Engineer: What surface does this minibinder cover on its target, an ATP-binding protein?

Analyst: It covers the face and edge of a beta sheet, plus an adjoining loop. All structures and binding outcomes here are computed predictions, not measurements.

Engineer: The target sequence is MPVGFAAREEASDHLHLAVVDGGVGLRGSLSLNPRYRGVSTAEALELILVEGASRFDEPGRGGSLKRIREVALRNSGKFYVRSLDGVFFQEDVEWQVGRSFFFPGVQISIRLPKRLFLDGAPGEG
The 94-residue starting binder is SEEDEDKVVFIPIKESEKKKLARALRKFAKKHPDAEAFVEISRDPLGEPILRIRYPKEFVNYLKRKLKEDPDNEDAKIVLDFIEKNYEKIYSRQ

Folding the sequences together gives this model.
Amino acid sequence: MPVGFAAREEASDHLHLAVVDGGVGLRGSLSLNPRYRGVSTAEALELILVEGASRFDEPGRGGSLKRIREVALRNSGKFYVRSLDGVFFQEDVEWQVGRSFFFPGVQISIRLPKRLFLDGAPGEG
Amino acid sequence: SEEDEDKVVFIPIKESEKKKLARALRKFAKKHPDAEAFVEISRDPLGEPILRIRYPKEFVNYLKRKLKEDPDNEDAKIVLDFIEKNYEKIYSRQ
Repeated sequence: MPVGFAAREEASDHLHLAVVDGGVGLRGSLSLNPRYRGVSTAEALELILVEGASRFDEPGRGGSLKRIREVALRNSGKFYVRSLDGVFFQEDVEWQVGRSFFFPGVQISIRLPKRLFLDGAPGEG
Repeated sequence: SEEDEDKVVFIPIKESEKKKLARALRKFAKKHPDAEAFVEISRDPLGEPILRIRYPKEFVNYLKRKLKEDPDNEDAKIVLDFIEKNYEKIYSRQ
């Protein structure tokens, strides 16, 4: 299984994480579930990242990228996914899906405030 | 399908291109503030600049109309050229 390279850039108040993989892309993975055969790349991105769909129908399986997106959402971070000809970009409280240059596989990038990781600060939800 | 018009396009911007494009876009939008509804430059989580274009075919036609009204608008030319060059790459099969 290809695993992404995690790159971290030191910023005084932000943590940056990137994961890259060279697989079949998010649409390719989702299409292994017959329920989602024929979806477009943009549809697949929304299904996976917003609805929590995956190649698996079993409860409790899949949905990890949705959960990562939600962490960024709750913390005023950024969340950016490139896969095939699609892009999902979320900043602040909004997200959009659109088209971009082809990327073989999946690139996932996230930016979070560094203060999330400081000394037990209470999370206000 | 390929005949459907995309509502949003994201174009990665090389750092060497960012200054010229941002200046042209800022100057164009100052003269034509409604352009801000179509287009903005932001940065991805790693800091790389991205041009986001809403309704890209409509915005291209808008830029072409502004150039017809004022053919010497260099800022519109810069923005349009950047978009059209990269738009073809997005939809190219090669």
How do they meet?

Analyst: The binder's first strand pairs with the backbone at target Arg99, and its fourth helix lies against target Arg99, Ser100 and Phe101. The loop between its second and third strands rests on the sheet near target Tyr80. We compare each variant with the baseline, the best design so far.

Engineer: How does binding shift, if at all, with Val9→Asp + Ile50→Leu + Tyr91→Trp?

Analyst: It is predicted to shift downward. Asp9 gains a salt bridge to target Arg99, and Leu50 still packs against target Tyr80, but Trp91 loses the tyrosine's contact with Arg99. That loss may outweigh the new charge pair, though the mutations can't be separated.

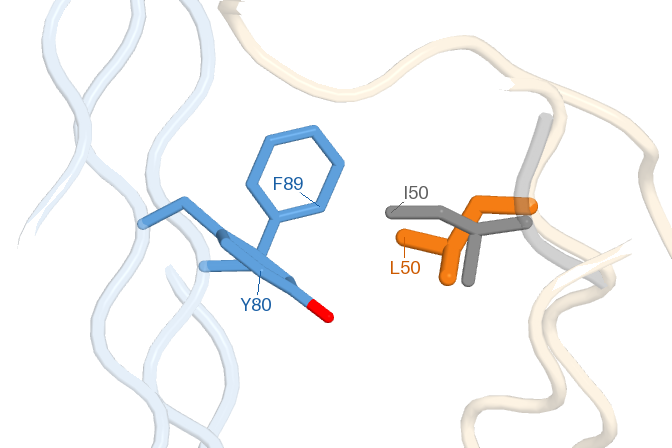
Ile50→Leu near target Tyr80 and Phe89, with the old side chain gray, the new one orange and target residues blue. Dashes in these pictures mark polar contacts in a single prediction; the description keeps to bonds found in a majority of the models.

Engineer: Assume Leu46→Tyr + Ile50→Val + Arg52→Asn. Is binding predicted to drop?

Analyst: Yes, sharply, and no reliable pose emerges. In the baseline, loop residue Leu46 touches target Ala18, while third-strand Ile50 meets target Tyr80 and Arg52 hydrogen-bonds to target Gln96. The shorter strand residues may not reach their partners, but any of the mutations could be responsible.

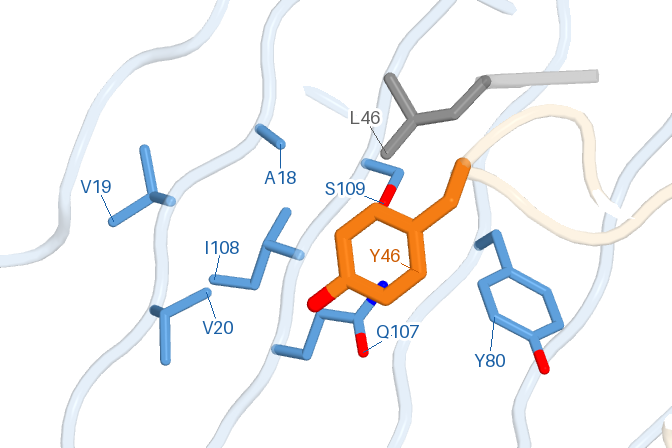
Leu46→Tyr overlaid on the baseline pose, near target Ala18, Tyr80 and Ser109.

Engineer: What does Val9→Asp + Ser42→Tyr + Pro45→Leu do to the bound state?

Analyst: It is strongly destabilised in the prediction, with no dependable placement of the binder. Val9 and Ser42 only graze the target, whereas Pro45 nestles among target Lys78, Tyr80, Ser109, Ile110 and Arg111. Losing that fit is a plausible cause, though a bulky Tyr42 could also interfere.

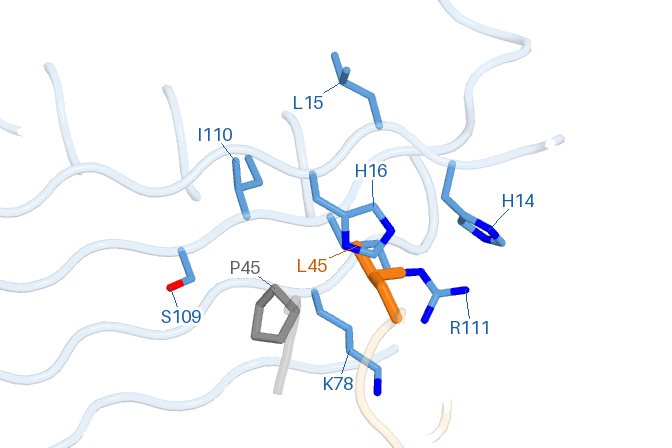
Pro45→Leu overlaid on the baseline pose, near target Lys78, Ser109 and Arg111.

Engineer: Does Arg26→Glu shift binding?

Analyst: No appreciable shift is predicted. Neither residue at this first-helix position makes a lasting target contact, which probably explains why the charge reversal is tolerated. Elsewhere, binder Arg93 picks up packing against target Phe102. The baseline stays.

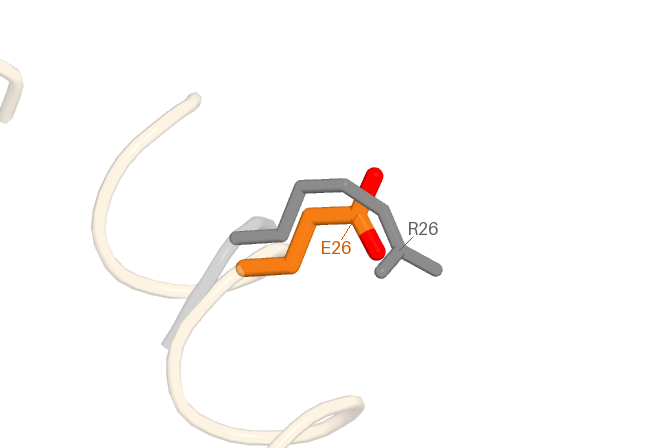
Arg26→Glu, with no target residue near enough to show.

Engineer: Suppose we introduce Arg43→Tyr + Asp44→Ser + Arg54→Asn. Is binding expected to drop?

Analyst: No, it's predicted to rise, and this becomes the baseline. On the second strand, Tyr43 keeps the backbone hydrogen bond to target Lys78, and Ser44 keeps the packing on target Tyr80. On the third, Asn54 hydrogen-bonds to target Gln96, which the arginine only brushed. Binder Ser42 also settles against target Phe89. Removing a positive charge near Lys78 may help, but the credit belongs to the set.

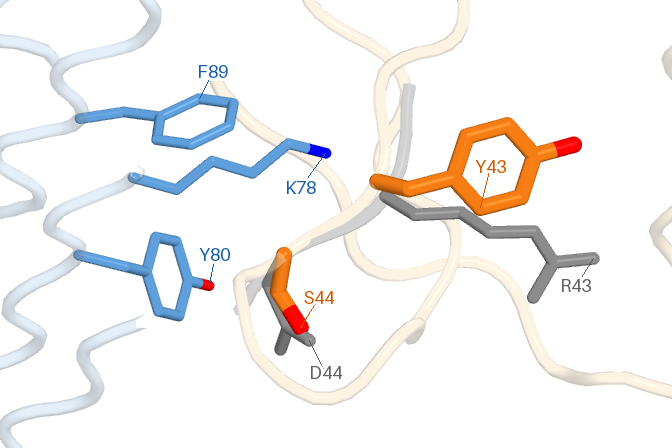
Arg43→Tyr and Asp44→Ser beside target Lys78, Tyr80 and Phe89.

Engineer: How would you characterise the impact of Val8→Ser on the bound state?

Analyst: It is essentially unaltered in the prediction, so we keep valine. Serine trades packing on target Gly98 for packing and a hydrogen bond with target Gln96, while binder Arg52 moves its packing from Gln96 to target Phe89. The backbone pairing with target Arg99 survives and probably matters more than this side chain.

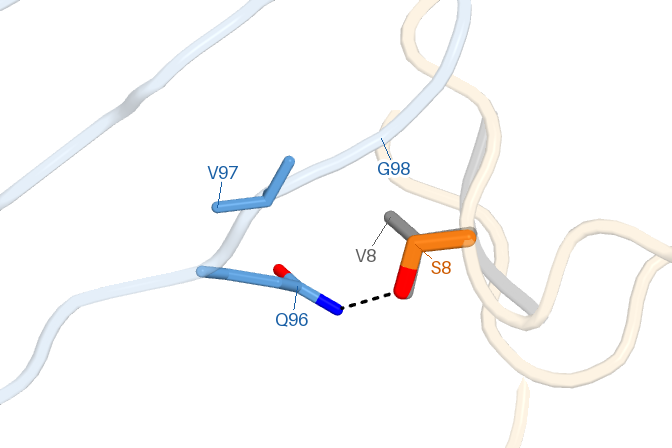
Val8→Ser beside target Gln96, Val97 and Gly98.

Engineer: Which way does binding move with Leu46→Asn?

Analyst: It holds about level in the model, and the baseline stands. Asparagine gives up target Ala18 and only skims target His14, His16 and Arg111. Binder Pro45 gains a backbone hydrogen bond to Arg111, while binder Ile11 loses contact with target Phe101. A hydrophobic side chain seems optional here.

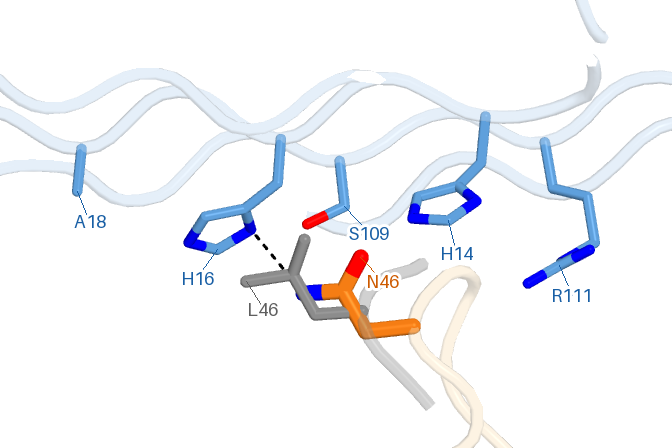
Leu46→Asn near target His14, His16, Ala18 and Arg111.

Engineer: With Val9→Ile + Leu46→Tyr + Ile90→Glu, is binding predicted to drop?

Analyst: Yes, steeply, and the binder's position becomes uncertain. Fourth-helix Ile90 packs against target Arg99, Ser100 and Phe101 in the baseline, and a carboxylate may be costly to bury there. However, Tyr46 was also in an earlier variant without a reliable pose, so its bulk is another suspect.

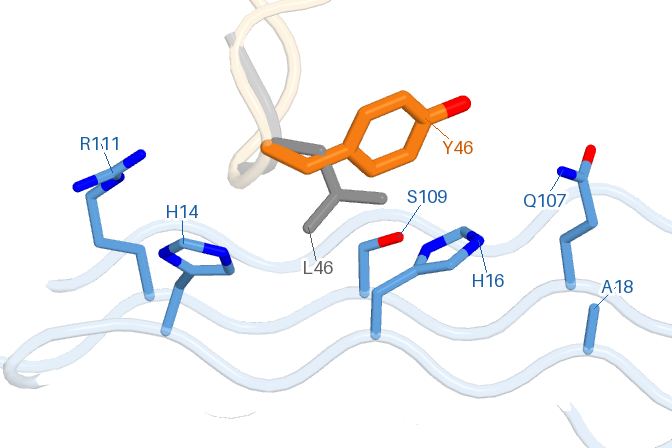
Leu46→Tyr near target His16, Ala18 and Ser109.

Engineer: How does the complex fare with Phe10→Val + Arg52→Lys + Asn86→His?

Analyst: It is predicted to be greatly destabilised, with no trustworthy pose. Baseline Phe10 lies across target Val87, Phe89, Gln96 and Gly98, and its backbone bonds to target Arg99 and Ser100. Valine would fill much less of that space. The other mutations may disturb Arg52's bond to Gln96 and Asn86's packing on target Phe101, so the cause is unresolved.

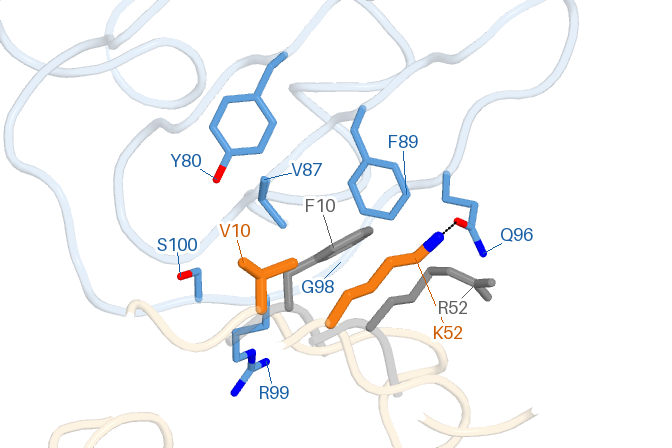
Phe10→Val and Arg52→Lys near target Val87, Phe89, Gln96 and Gly98.

Engineer: What shift, if any, comes with Lys89→Trp?

Analyst: The predicted shift is downward. Tryptophan packs against target Phe101 as lysine did, but its helix neighbours Ile90 and Tyr91 both lose contact with target Arg99. The rigid ring may keep the helix from seating as it does with a slender, flexible lysine.

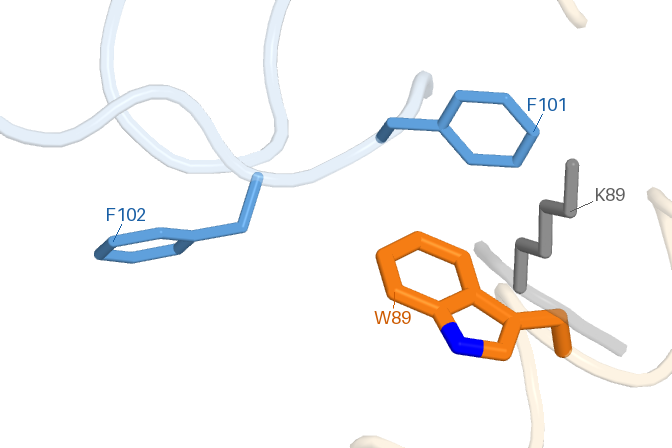
Lys89→Trp beside target Phe101 and Phe102.

Engineer: Assume Pro12→Leu + Lys89→Trp + Tyr91→Glu. Should we expect binding to drop?

Analyst: Yes, a large drop is predicted. Leu12 gives up the proline's packing on target Phe101 and just grazes target Tyr80 and Arg82. Binder Glu91 makes no lasting contact, despite a charge that could complement target Arg99. Trp89 touches target Ser100 and Phe101, and binder Ile90 gains a backbone bond to Arg99. Since Trp89 alone costs less, the other mutations probably add to the loss.

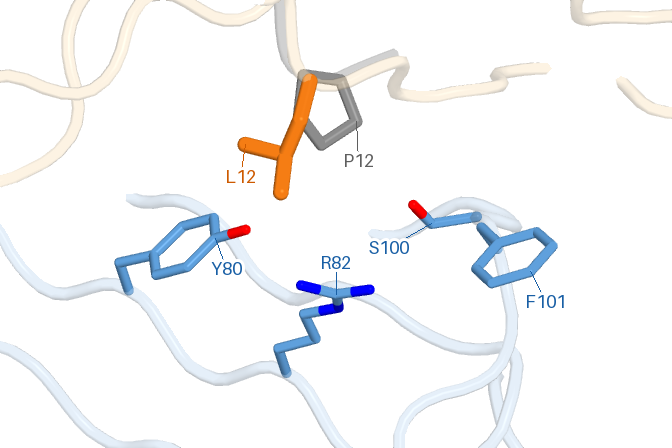
Pro12→Leu near target Tyr80, Arg82 and Phe101.

Engineer: What is the impact of Pro45→Tyr on the bound state?

Analyst: It is severely destabilised in the model, and the pose moves. Of the proline's pocket, tyrosine keeps only target Ser109, adding a backbone hydrogen bond to target His16. Binder Tyr43 loses its bond to target Lys78, and binder Arg52 its packing on target Gln96. This single mutation suggests that the site depends on proline's compact ring and the turn it imposes.

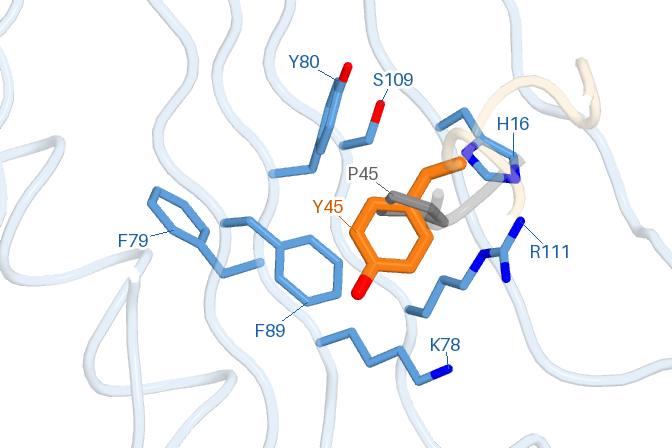
Pro45→Tyr among target His16, Lys78, Tyr80 and Ser109.

Engineer: Does binding move with Ala22→Glu?

Analyst: It isn't predicted to move appreciably, so alanine stays. Neither side chain at this first-helix position holds a contact with the target, so the added charge presumably has little to act on.

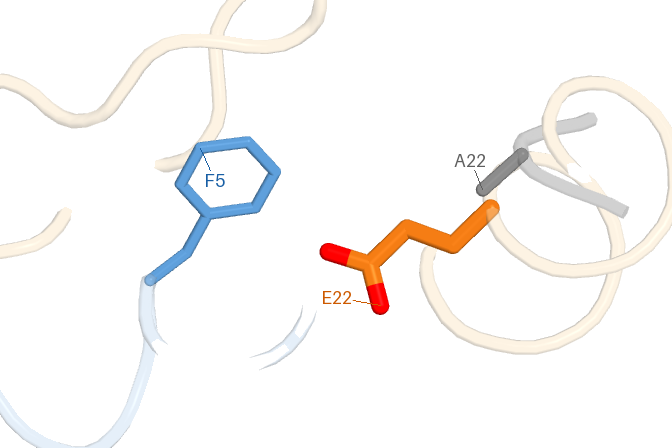
Ala22→Glu, with target Phe5 nearby.

Engineer: Would Tyr43→Phe + Pro45→Glu + Tyr91→Ile lower predicted binding?

Analyst: Yes, by a wide margin. Glu45 keeps much of the pocket packing and bonds through its backbone to target His16, but Phe43 loses the backbone bond to target Lys78, and Ile91 hardly reaches target Arg99. Binder Ser42, Ser44 and Arg52 lose packing too. This fits a role for proline in shaping the loop, although the other mutations may contribute.

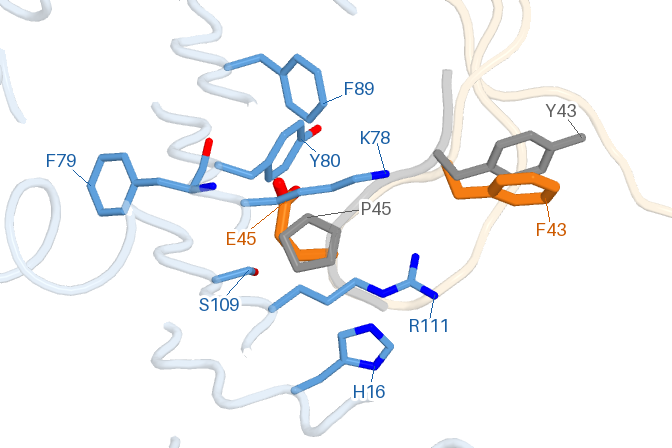
Tyr43→Phe and Pro45→Glu near target His16, Lys78, Tyr80 and Phe89.

Engineer: How does the bound state respond to Arg52→Tyr?

Analyst: It is predicted to be destabilised. Tyrosine still packs against target Gln96, but the hydrogen bonds to that residue from both position 52 and binder Asn54 disappear. Binder Val8 gains packing on target Val97, apparently too little to compensate. Arginine's long, flexible hydrogen-bond donor seems to suit Gln96 better.

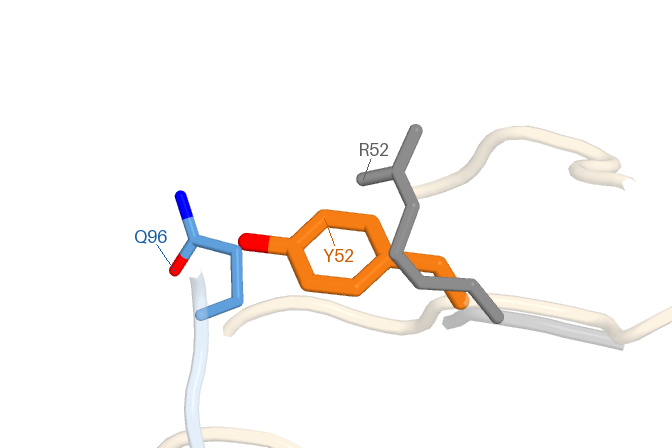
Arg52→Tyr beside target Gln96.

Engineer: How does binding shift with Val9→Ser + Pro12→Ala + Leu46→Met?

Analyst: It shifts far downward in the prediction. Ser9 remains marginal, Met46 packs against target His16 instead of Ala18, and Ala12 loses target Phe101. Binder Arg52 gains a salt bridge to target Glu91 but stops packing on target Gln96, and binder Asp6 stops packing on target Arg99. Losing Pro12 is a plausible cause, though it is never changed alone.

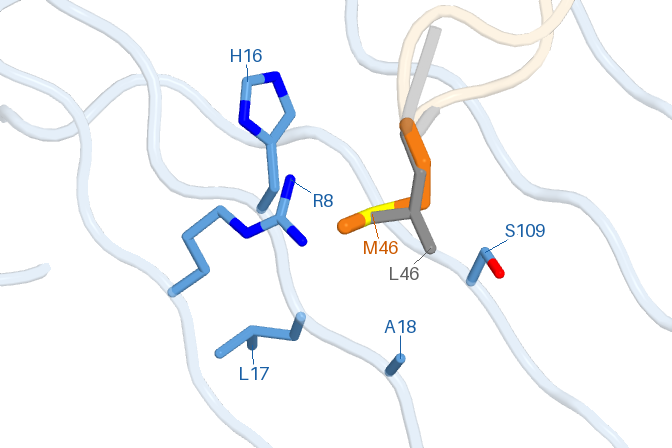
Leu46→Met near target His16, Ala18 and Ser109.

Engineer: Assume Tyr87→Leu. Is binding predicted to drop?

Analyst: No, it's predicted to rise, and this becomes the baseline. Neither residue makes a steady target contact, so the contacts don't explain the gain. Position 87 sits in the binder's fourth helix among residues that do touch the target, and leucine might help that helix settle, but that is conjecture.

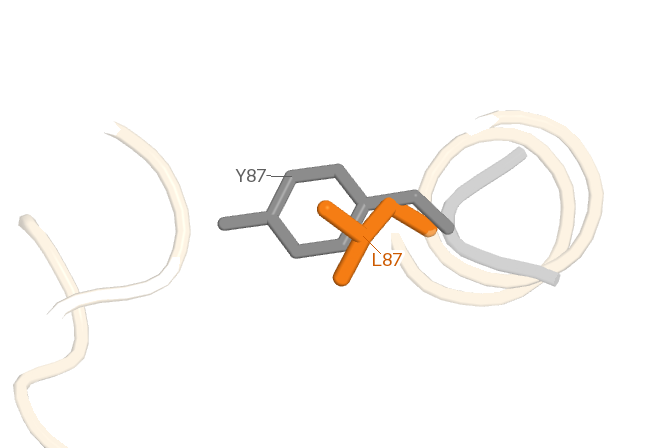
Tyr87→Leu, with no target residue close enough to draw.

Engineer: On this baseline, how does Arg26→Glu affect the bound state?

Analyst: The modelled bound state is about the same, and arginine stays. As before, neither side chain engages the target.

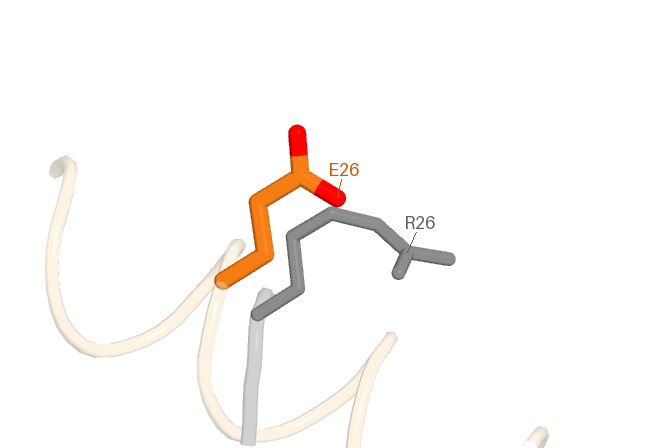
Arg26→Glu, with no target residue in range.

Engineer: And does Arg26→Glu + Asp34→Glu + Asp70→Asn shift binding?

Analyst: No real shift is predicted, so none is carried forward. These positions, in the first helix, the second helix and a loop, make no steady target contact before or after, which likely explains their tolerance.

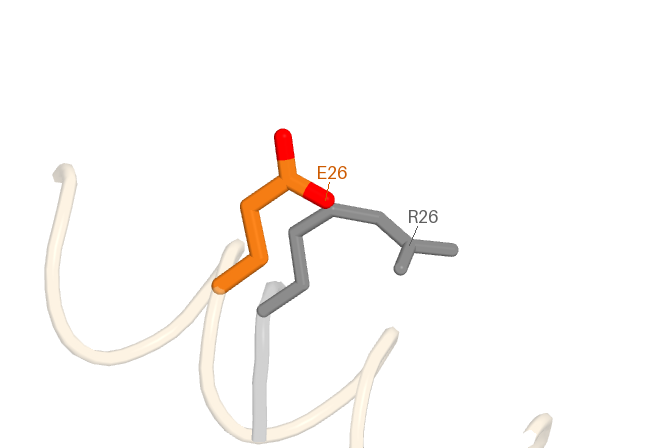
Arg26→Glu in the combined variant, with no target residue close by.

Engineer: Which design comes out best overall?

Analyst: The one carrying Arg43→Tyr + Asp44→Ser + Arg54→Asn + Tyr87→Leu. It is predicted to bind far better than the start, with a confidently modelled interface.
Its sequence is SEEDEDKVVFIPIKESEKKKLARALRKFAKKHPDAEAFVEISYSPLGEPILRINYPKEFVNYLKRKLKEDPDNEDAKIVLDFIEKNLEKIYSRQ

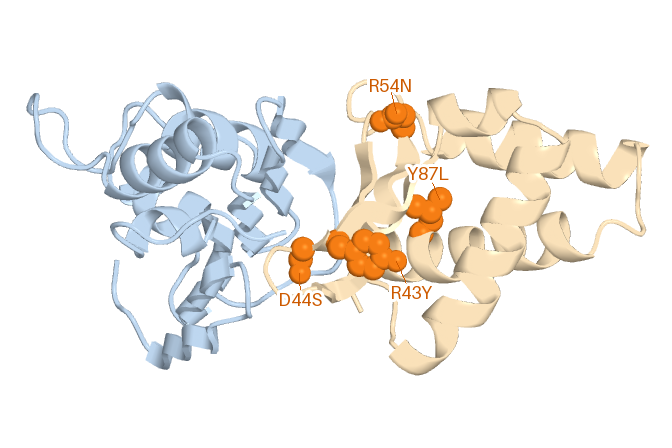
The final complex, with the target pale blue, the binder pale orange and side chains that differ from the start as orange spheres.

Engineer: So what does this target want from a binder?

Analyst: The predictions favor a compact proline at binder position 45, seated among target Lys78, Tyr80 and Ser109 to Arg111, and an arginine at 52 hydrogen-bonding to target Gln96. Both are supported by single mutations. They also favor Tyr43, Ser44 and Asn54 as a set, although Asn54's bond to Gln96 is not evident in the final model.

Along the target's sheet edge, the favored design pairs binder positions 8 and 10 with the backbone of target Arg99, which also forms a salt bridge with binder Asp6. Binder Phe10 covers target Val87 and Phe89, Ile50 meets target Tyr80, and Tyr91 rests on Arg99. Binder Pro12, Asn86, Lys89 and Ile90 surround target Phe101, with leucine preferred at 87. Most of these packing roles rest on contacts and combined mutations, so they are less certain.

Binder position 8 tolerates serine and 46 asparagine, while charge changes away from the interface make little predicted difference. The predictions argue against replacing Pro45, putting bulky aromatics at 52 or 89, or trading established packing for a new salt bridge.